User: The target is a YafQ family toxin from a type II toxin-antitoxin system: MMRIVQPSLFKKDVKRMRKRGKDLEKLKVVIQHLVAGDTLPVRNKDHALSGNWAGWRDCHIEPDWLLLYQVTEEALILGRTGTHADLF

The starting binder is this nanobody: EVKLVESGGGLVQPGGSLRLSCAASGRTSDIDLIGWYRQTPGKQRDLVAGILLGIIDLYGDSVKGRFTISRDNTKNTVYLQMNSLKPEDTAVYYCAAQVTVKRTNRIKTYWGQGTQVTVSS

Modelled complex:
């Protein structure tokens, strides 16, 4: 069973990006690909993270709008979203 | 402490339509994801459609373009409009709601009892 997991911090991140006037349809499209198990397009620059984020992936909704996520056998985990400055 | 009650299942011919309803009650303001999963015998429950954070509609690949999820916030009710139904859509459909427990930051999922949808000649 593929579950979708979104910690409370992810919810706050999405609200912040909406307040900044970001197009949440772009985020929806990427999440839809991840739910379907699709390979993300090259433009999303999807890649694995290391260090404190080992086991997580970073992809770009826009050049400076990131989605940090993890895929396990049982779940898609939406960790964080925002600019590089918001998250790092 | 979320209660979910599904309705609207039944028998329909291929190409037909059904509309499922899921009435939510209890602590509904804490729901992060609400939607529909389906299960056929011997298989795990698969995501059919969901509304994430009240704004992001998600669909499984096999139903995209045929099913539409919507919500009436005044009634705390989520609907699944199922069009162009196929025999492979035959399953038990469960409403599900995910809540984050603030103290532990853990996800708790509440399930309805399920409603049978059968697509057959």
């Amino acid at each position: 069973m593929m579950r979708i997991v979104q910690p409370s911090l992810f919810k706050k991140d999405v609200k912040r990006m909406r307040k900044r006037g970001k197009d949440l349809e772009k985020l929806k499209v990427v999440i839809q690909h991840l739910v379907a198990g699709d390979t993300l397009p090259v433009r999303n620059k999807d890649h694995a993270l290391s260090g404190n984020w080992a086991g997580w992936r970073d992809c770009h909704i826009e050049p400076d709008w990131l989605l940090l996520y993890q895929v396990t056998e049982e779940a898609l985990i939406l960790g964080r979203t925002g600019t590089h400055a918001d998250l790092f | 402490e979320v209660k979910l009650v599904e309705s609207g299942g039944g028998l329909v011919q291929p190409g037909g339509s059904l509309r499922l309803s899921c009435a939510a009650s209890g602590r509904t303001s804490d729901i992060d994801l609400i939607g529909w999963y389906r299960q056929t015998p011997g298989k795990q429950r698969d995501l059919v459609a969901g509304i994430l954070l009240g704004i992001i509609d998600l669909y499984g690949d096999s139903v995209k373009g045929r099913f539409t999820i919507s919500r009436d916030n005044t009634k705390n009710t989520v609907y699944l409009q199922m069009n162009s139904l196929k025999p492979e859509d035959t399953a038990v459909y469960y409403c599900a709601a995910q809540v984050t427990v603030k103290r532990t930051n853990r996800i708790k999922t509440y399930w309805g009892q399920g409603t049978q949808v059968t697509v057959s000649s």

Where do they meet?

Advisor: The binder's CDR2 loop lies against target helices carrying F10, V14, L24, L27 and I31. CDR1 reaches target K11, and CDR3 runs beside the target strand at I4 and V5. Numbering is sequential along each chain, not by an antibody scheme. Every structure and binding effect here is a computed prediction, not a measurement. Each trial alters the template, meaning the best design so far.

User: Do D32R and L58T make this a better binder?

Advisor: No, a far worse one is predicted. In CDR1, D32 forms a salt bridge with target K11, while CDR2's L58 rests against target I31 and V35. The variant has no reliable placement. Arginine may repel the lysine, and threonine offers less hydrophobic surface.

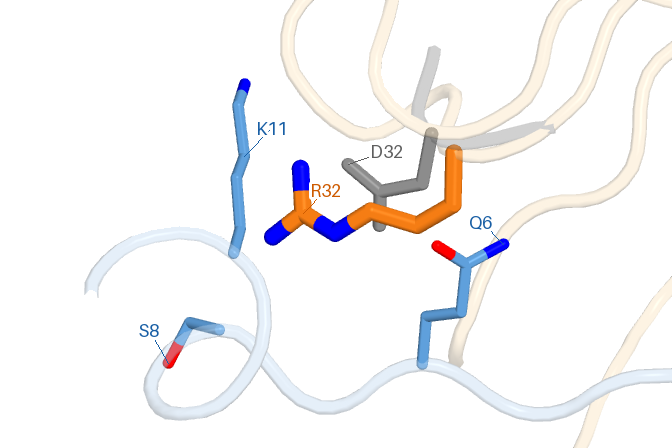
D32R near target Q6, S8 and K11, with the old side chain gray, the new one orange and target residues blue. Only one of the repeated predictions is pictured each time, with dashes for its possible hydrogen bonds; the description keeps to bonds found in a majority of the models.

User: Do D57E and Q98E raise, lower or preserve binding?

Advisor: They are predicted to lower it. Binder D57 only grazes target K28 and Q32, whereas Q98, in CDR3, hydrogen-bonds to the backbone of target I4. The new contacts are uncertain, but glutamate lacks glutamine's hydrogen-bond donor, which could matter.

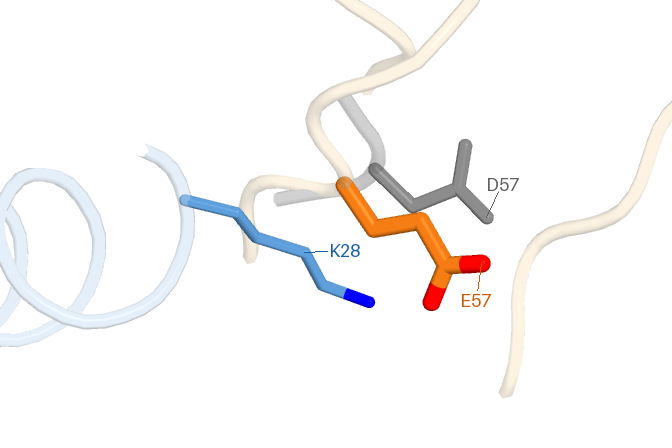
D57E beside target K28.

User: Are I56L, Q98Y and I107V likely to harm binding?

Advisor: Yes, harm is predicted. Binder I56 contacts target L27 and K28, I107 contacts target V5, and Q98 supplies that backbone bond. No convincing arrangement emerges afterward. Tyrosine is the most drastic swap, though any of them could contribute.

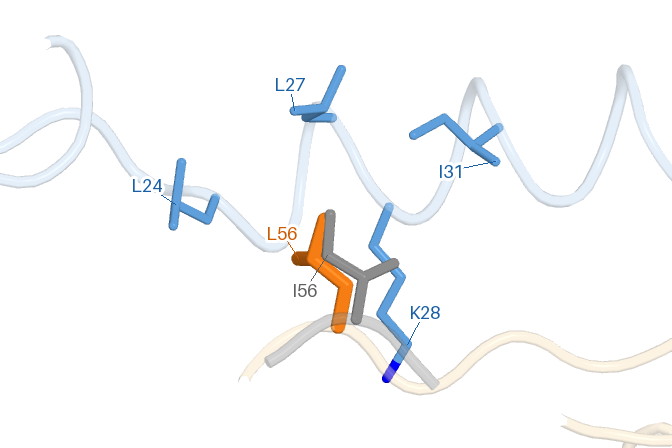
I56L among target L24, L27, K28 and I31.

User: Do D57P and Q98Y improve the binder?

Advisor: No, it is predicted to be worse. The glutamine bonding to target I4 is again replaced, and proline may constrain CDR2 awkwardly. With the variant's position unresolved, both explanations are tentative.

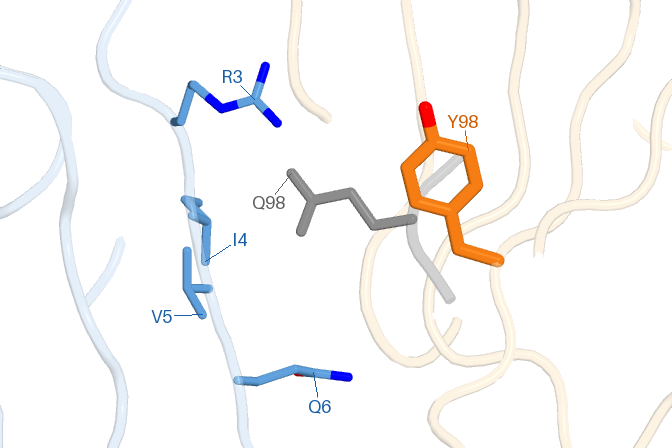
Q98Y beside target R3, I4, V5 and Q6.

User: Which way do I55E and N105D move binding?

Advisor: They raise predicted binding, and both enter the template. In CDR2, position 55 trades hydrophobic contact with target L24 for a salt bridge with R18. In CDR3, N105 only brushes target P7 and S8, but D105 hydrogen-bonds to both the side chain and backbone of S8. Each carboxylate finds a suitable partner, so either may help.

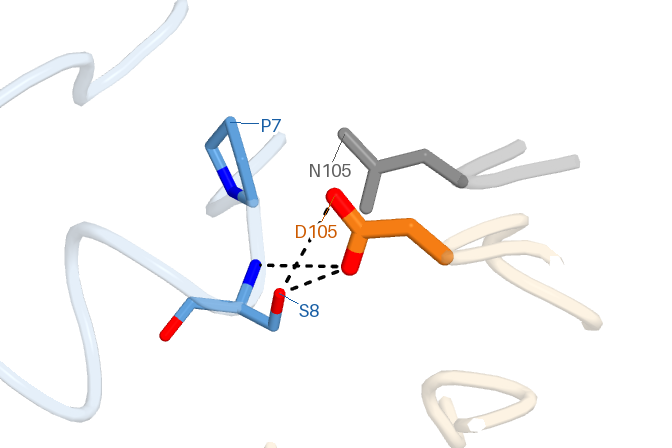
N105D beside target P7 and S8.

User: Are E55D, Y59L and D105P likely to be harmful?

Advisor: Yes, the predicted loss is large. Binder E55 pairs with target R18, Y59 makes a backbone hydrogen bond to target Q32, and D105 holds target S8. The variant cannot be placed reliably. Proline cannot reproduce aspartate's hydrogen bonds, which may be part of the cost.

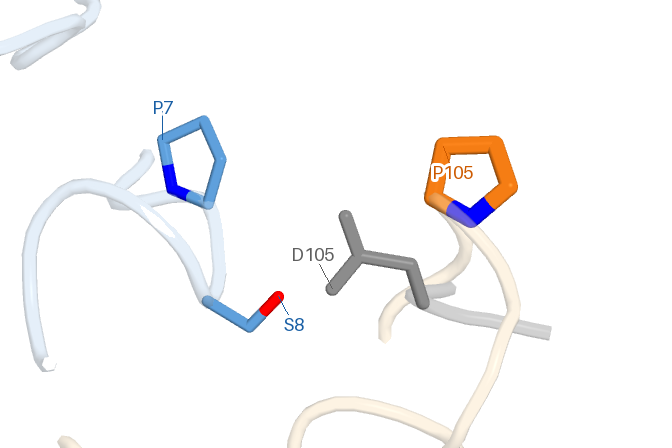
D105P near target P7 and S8, with the variant overlaid on the template's pose.

User: Do D57E, T100V and R106P make a better binder?

Advisor: No, a much worse one, as modelled. In this template D57 forms a salt bridge with target K28. In CDR3, T100 skims target Q6 and S8, and R106 has no lasting contact. The new geometry is unclear, though proline might distort the loop next to binder D105.

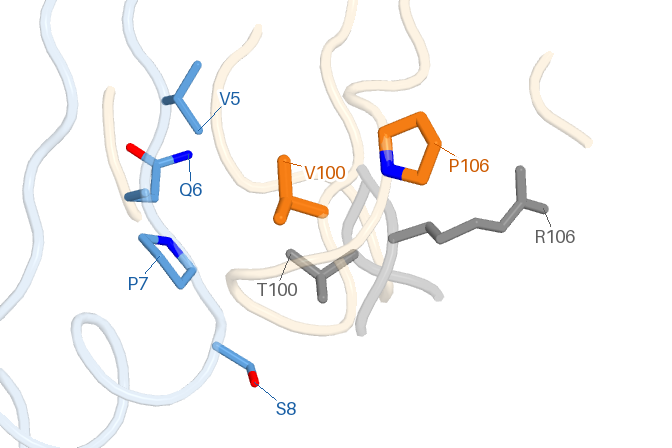
T100V and R106P near target V5, Q6, P7 and S8.

User: Do L52T and Q98T strengthen, weaken or preserve binding?

Advisor: They sharply weaken predicted binding. CDR2's L52 leans on target Q6, and binder Q98 bonds to target I4. There is no dependable arrangement for the variant, but threonine may be too short for either role.

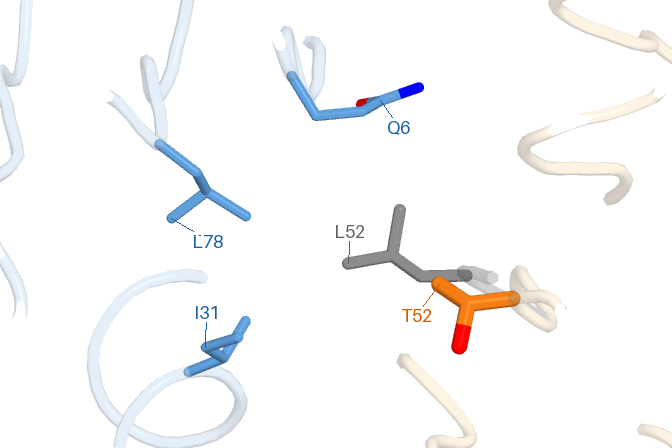
L52T near target Q6, I31 and L78, superimposed on the template's pose.

User: Would D32Q, L58T and Q98N hurt?

Advisor: Yes, they are expected to hurt badly. Glutamine removes the charge that pairs with target K11, threonine shrinks the side chain against target I31 and Q32, and asparagine shortens the reach toward target I4. These are only plausible costs, since the new contacts are unresolved.

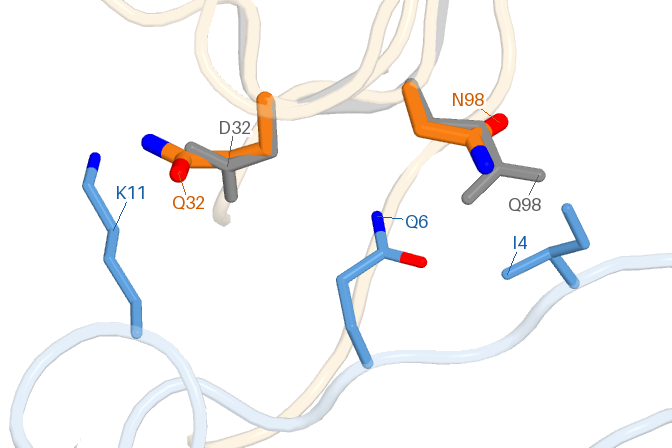
D32Q and Q98N near target I4, Q6 and K11, overlaid on the template's pose.

User: Is the binder better with L53E, D57N and Y59E?

Advisor: No, it is predicted to be far worse. Binder L53 nestles against target F10, K11 and V14, a largely hydrophobic patch where burying a charge is probably costly. D57N also removes the charge facing target K28, and Y59E changes the residue beside Q32. No trustworthy placement emerges.

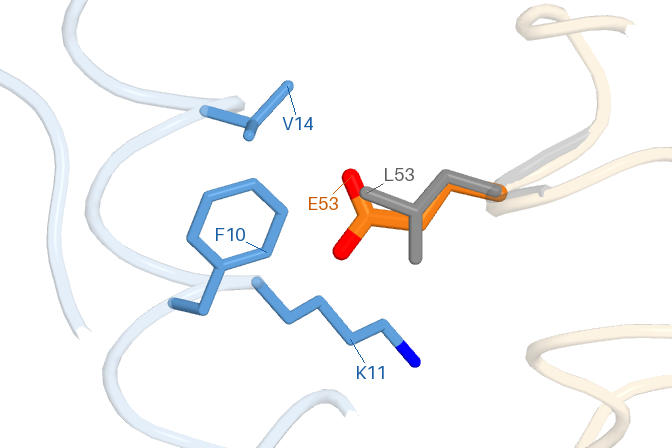
L53E against target F10, K11 and V14, superimposed on the template's pose.

User: What do I56Y and L58W do to binding?

Advisor: They lower it greatly in the prediction. Binder I56 touches target K28, and L58 meets target I31 and Q32. The variant's position is uncertain. Introducing both bulky rings may crowd the helix, but neither is tested alone.

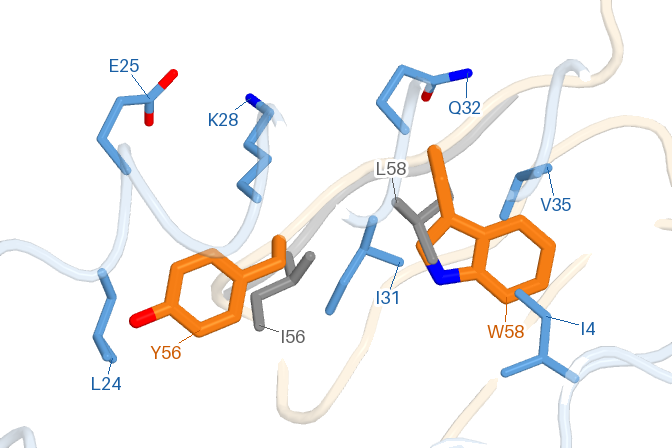
L58W and I56Y near target L24, K28, I31, Q32 and V35, overlaid on the template's pose.

User: Are I56F, D57E and K102P likely to harm binding?

Advisor: No, they are predicted to help, and all join the template. Where I56 meets only target K28, F56 also reaches V14, L24 and L27. E57 keeps the salt bridge with target K28, and CDR3 position 102 has no stable contact before or after. Phenylalanine filling a hydrophobic patch is the likeliest explanation, although this trial does not isolate it.

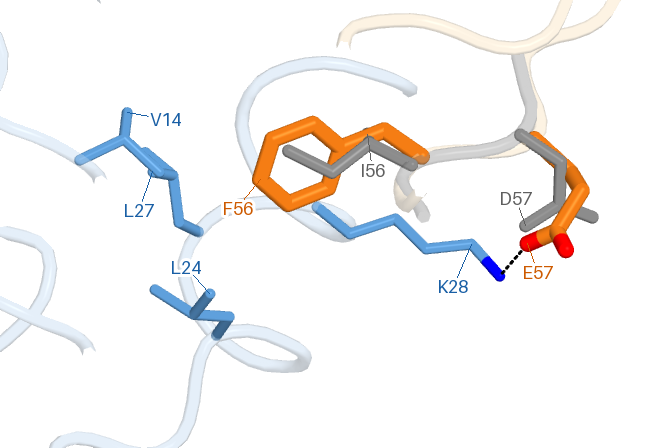
I56F and D57E among target V14, L24, L27 and K28.

User: Do E55D and Y59W make it a better binder?

Advisor: No, a far worse one is predicted. D55 still pairs with target R18, and W59 keeps the backbone bond to target Q32 while also resting against it. Elsewhere, binder F56 exchanges target V14 for I31, E57 loses its bridge to target K28, and framework D61 leaves target A36. The shorter acid or the larger ring may shift CDR2.

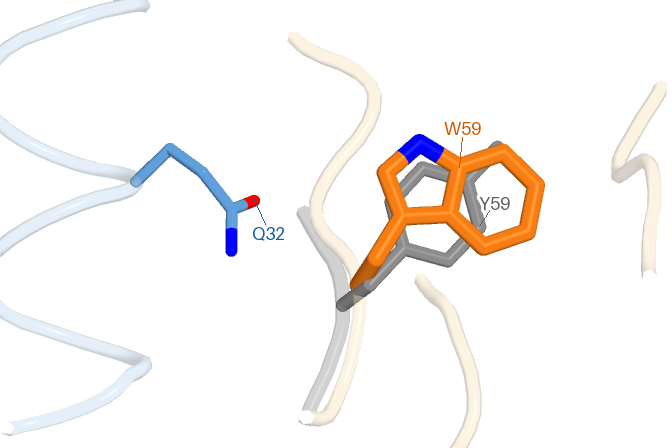
Y59W beside target Q32.

User: Do E57A and Y59L raise, lower or preserve binding?

Advisor: They lower predicted binding. Alanine gives up the salt bridge and only grazes target K28 and Q32, while L59 retains the backbone bond to Q32. The missing charge pair is the visible loss, though removing tyrosine may also matter.

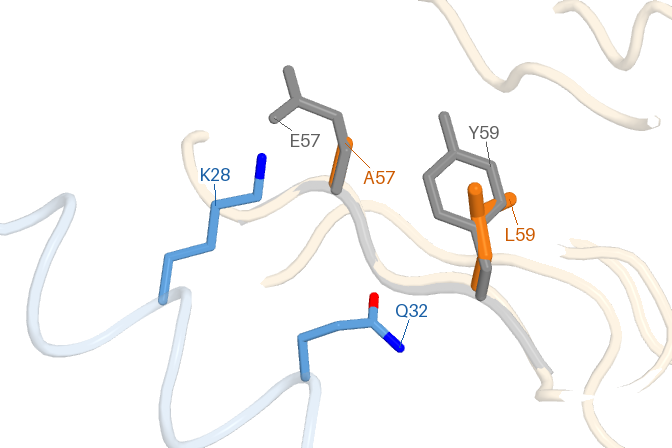
Y59L and E57A beside target K28 and Q32.

User: Are F56I and T109I likely to be harmful?

Advisor: Yes, severe harm is predicted. Back as isoleucine, binder position 56 keeps target K28 but loses V14, L24 and L27, and the neighboring E57 salt bridge disappears. In CDR3, I109 gains contact with target R3. This supports a role for the phenylalanine ring, although T109I could carry its own cost.

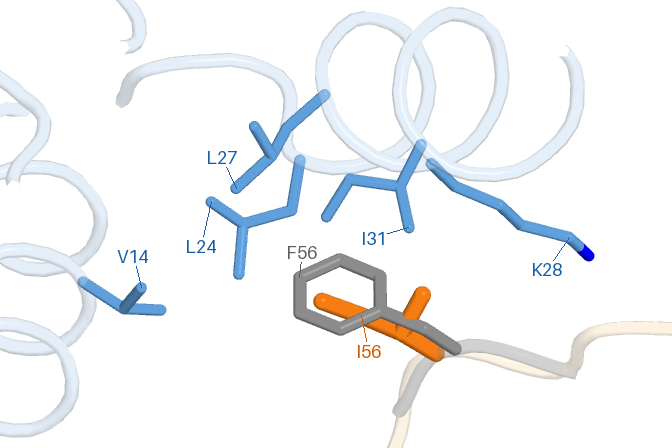
F56I among target V14, L24, L27, K28 and I31.

User: Do V101D and K108T give a better binder?

Advisor: Yes, a better one is predicted, and it becomes the template. Neither CDR3 position touches the target consistently, before or after. The swaps make the loop more negative, but the contacts do not explain the gain.

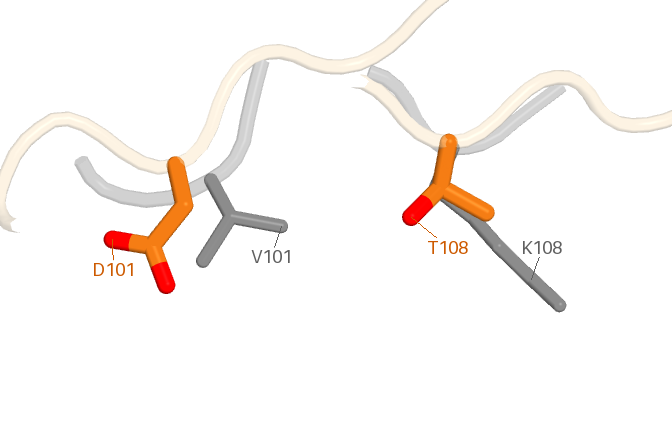
V101D and K108T, with no target residue near enough to show.

User: How do T100V and R106V affect binding?

Advisor: They raise predicted binding, and both are kept. V100 skims target Q6 and S8 as threonine does, position 106 still has no steady partner, and binder L52 loses a contact with target I4. Again, the contacts leave the improvement unexplained.

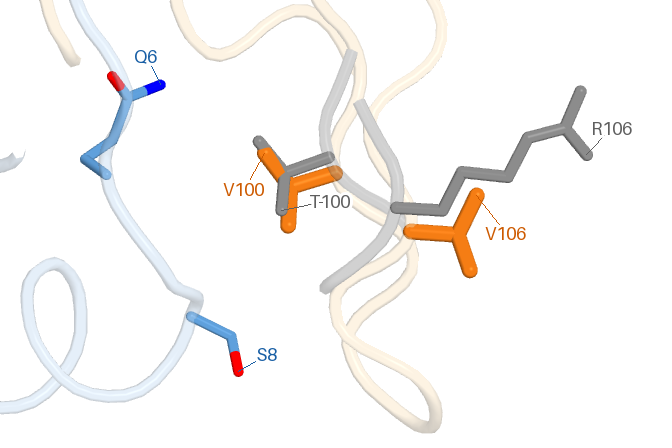
T100V and R106V near target Q6 and S8.

User: Which design is best overall?

Advisor: The design carrying I55E, I56F, D57E, T100V, V101D, K102P, N105D, R106V and K108T has a confidently modelled interface and is predicted to bind far better than the start: EVKLVESGGGLVQPGGSLRLSCAASGRTSDIDLIGWYRQTPGKQRDLVAGILLGEFELYGDSVKGRFTISRDNTKNTVYLQMNSLKPEDTAVYYCAAQVVDPRTDVITTYWGQGTQVTVSS

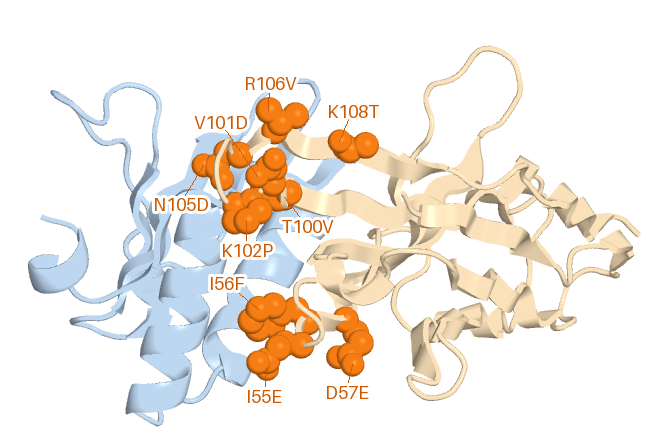
The final complex, with the target pale blue, the binder pale orange and side chains that differ from the start as orange spheres.

User: What does this target want from a binder?

Advisor: The predictions favor a hydrophobic CDR2 center bordered by acids. Binder L53 covers target F10 and V14, F56 spans target V14, L24, L27 and K28, and L58 meets target I31. Around them, binder D32, E55 and E57 pair with target K11, R18 and K28, respectively.

Along the target's N-terminal stretch, they favor keeping binder Q98 for the I4 backbone and D105 for S8, with aliphatic L47, I107 and L52 against target I4, V5 and Q6.

They argue against removing those acids, shortening E55, putting charge at 53, shrinking or greatly enlarging L58, and replacing Y59 or Q98. Those cautions come from combined swaps, so they do not convict any single residue. D57E and T100V both appear in losing trials and in the best design, so avoid discarding a swap on the evidence of one combination.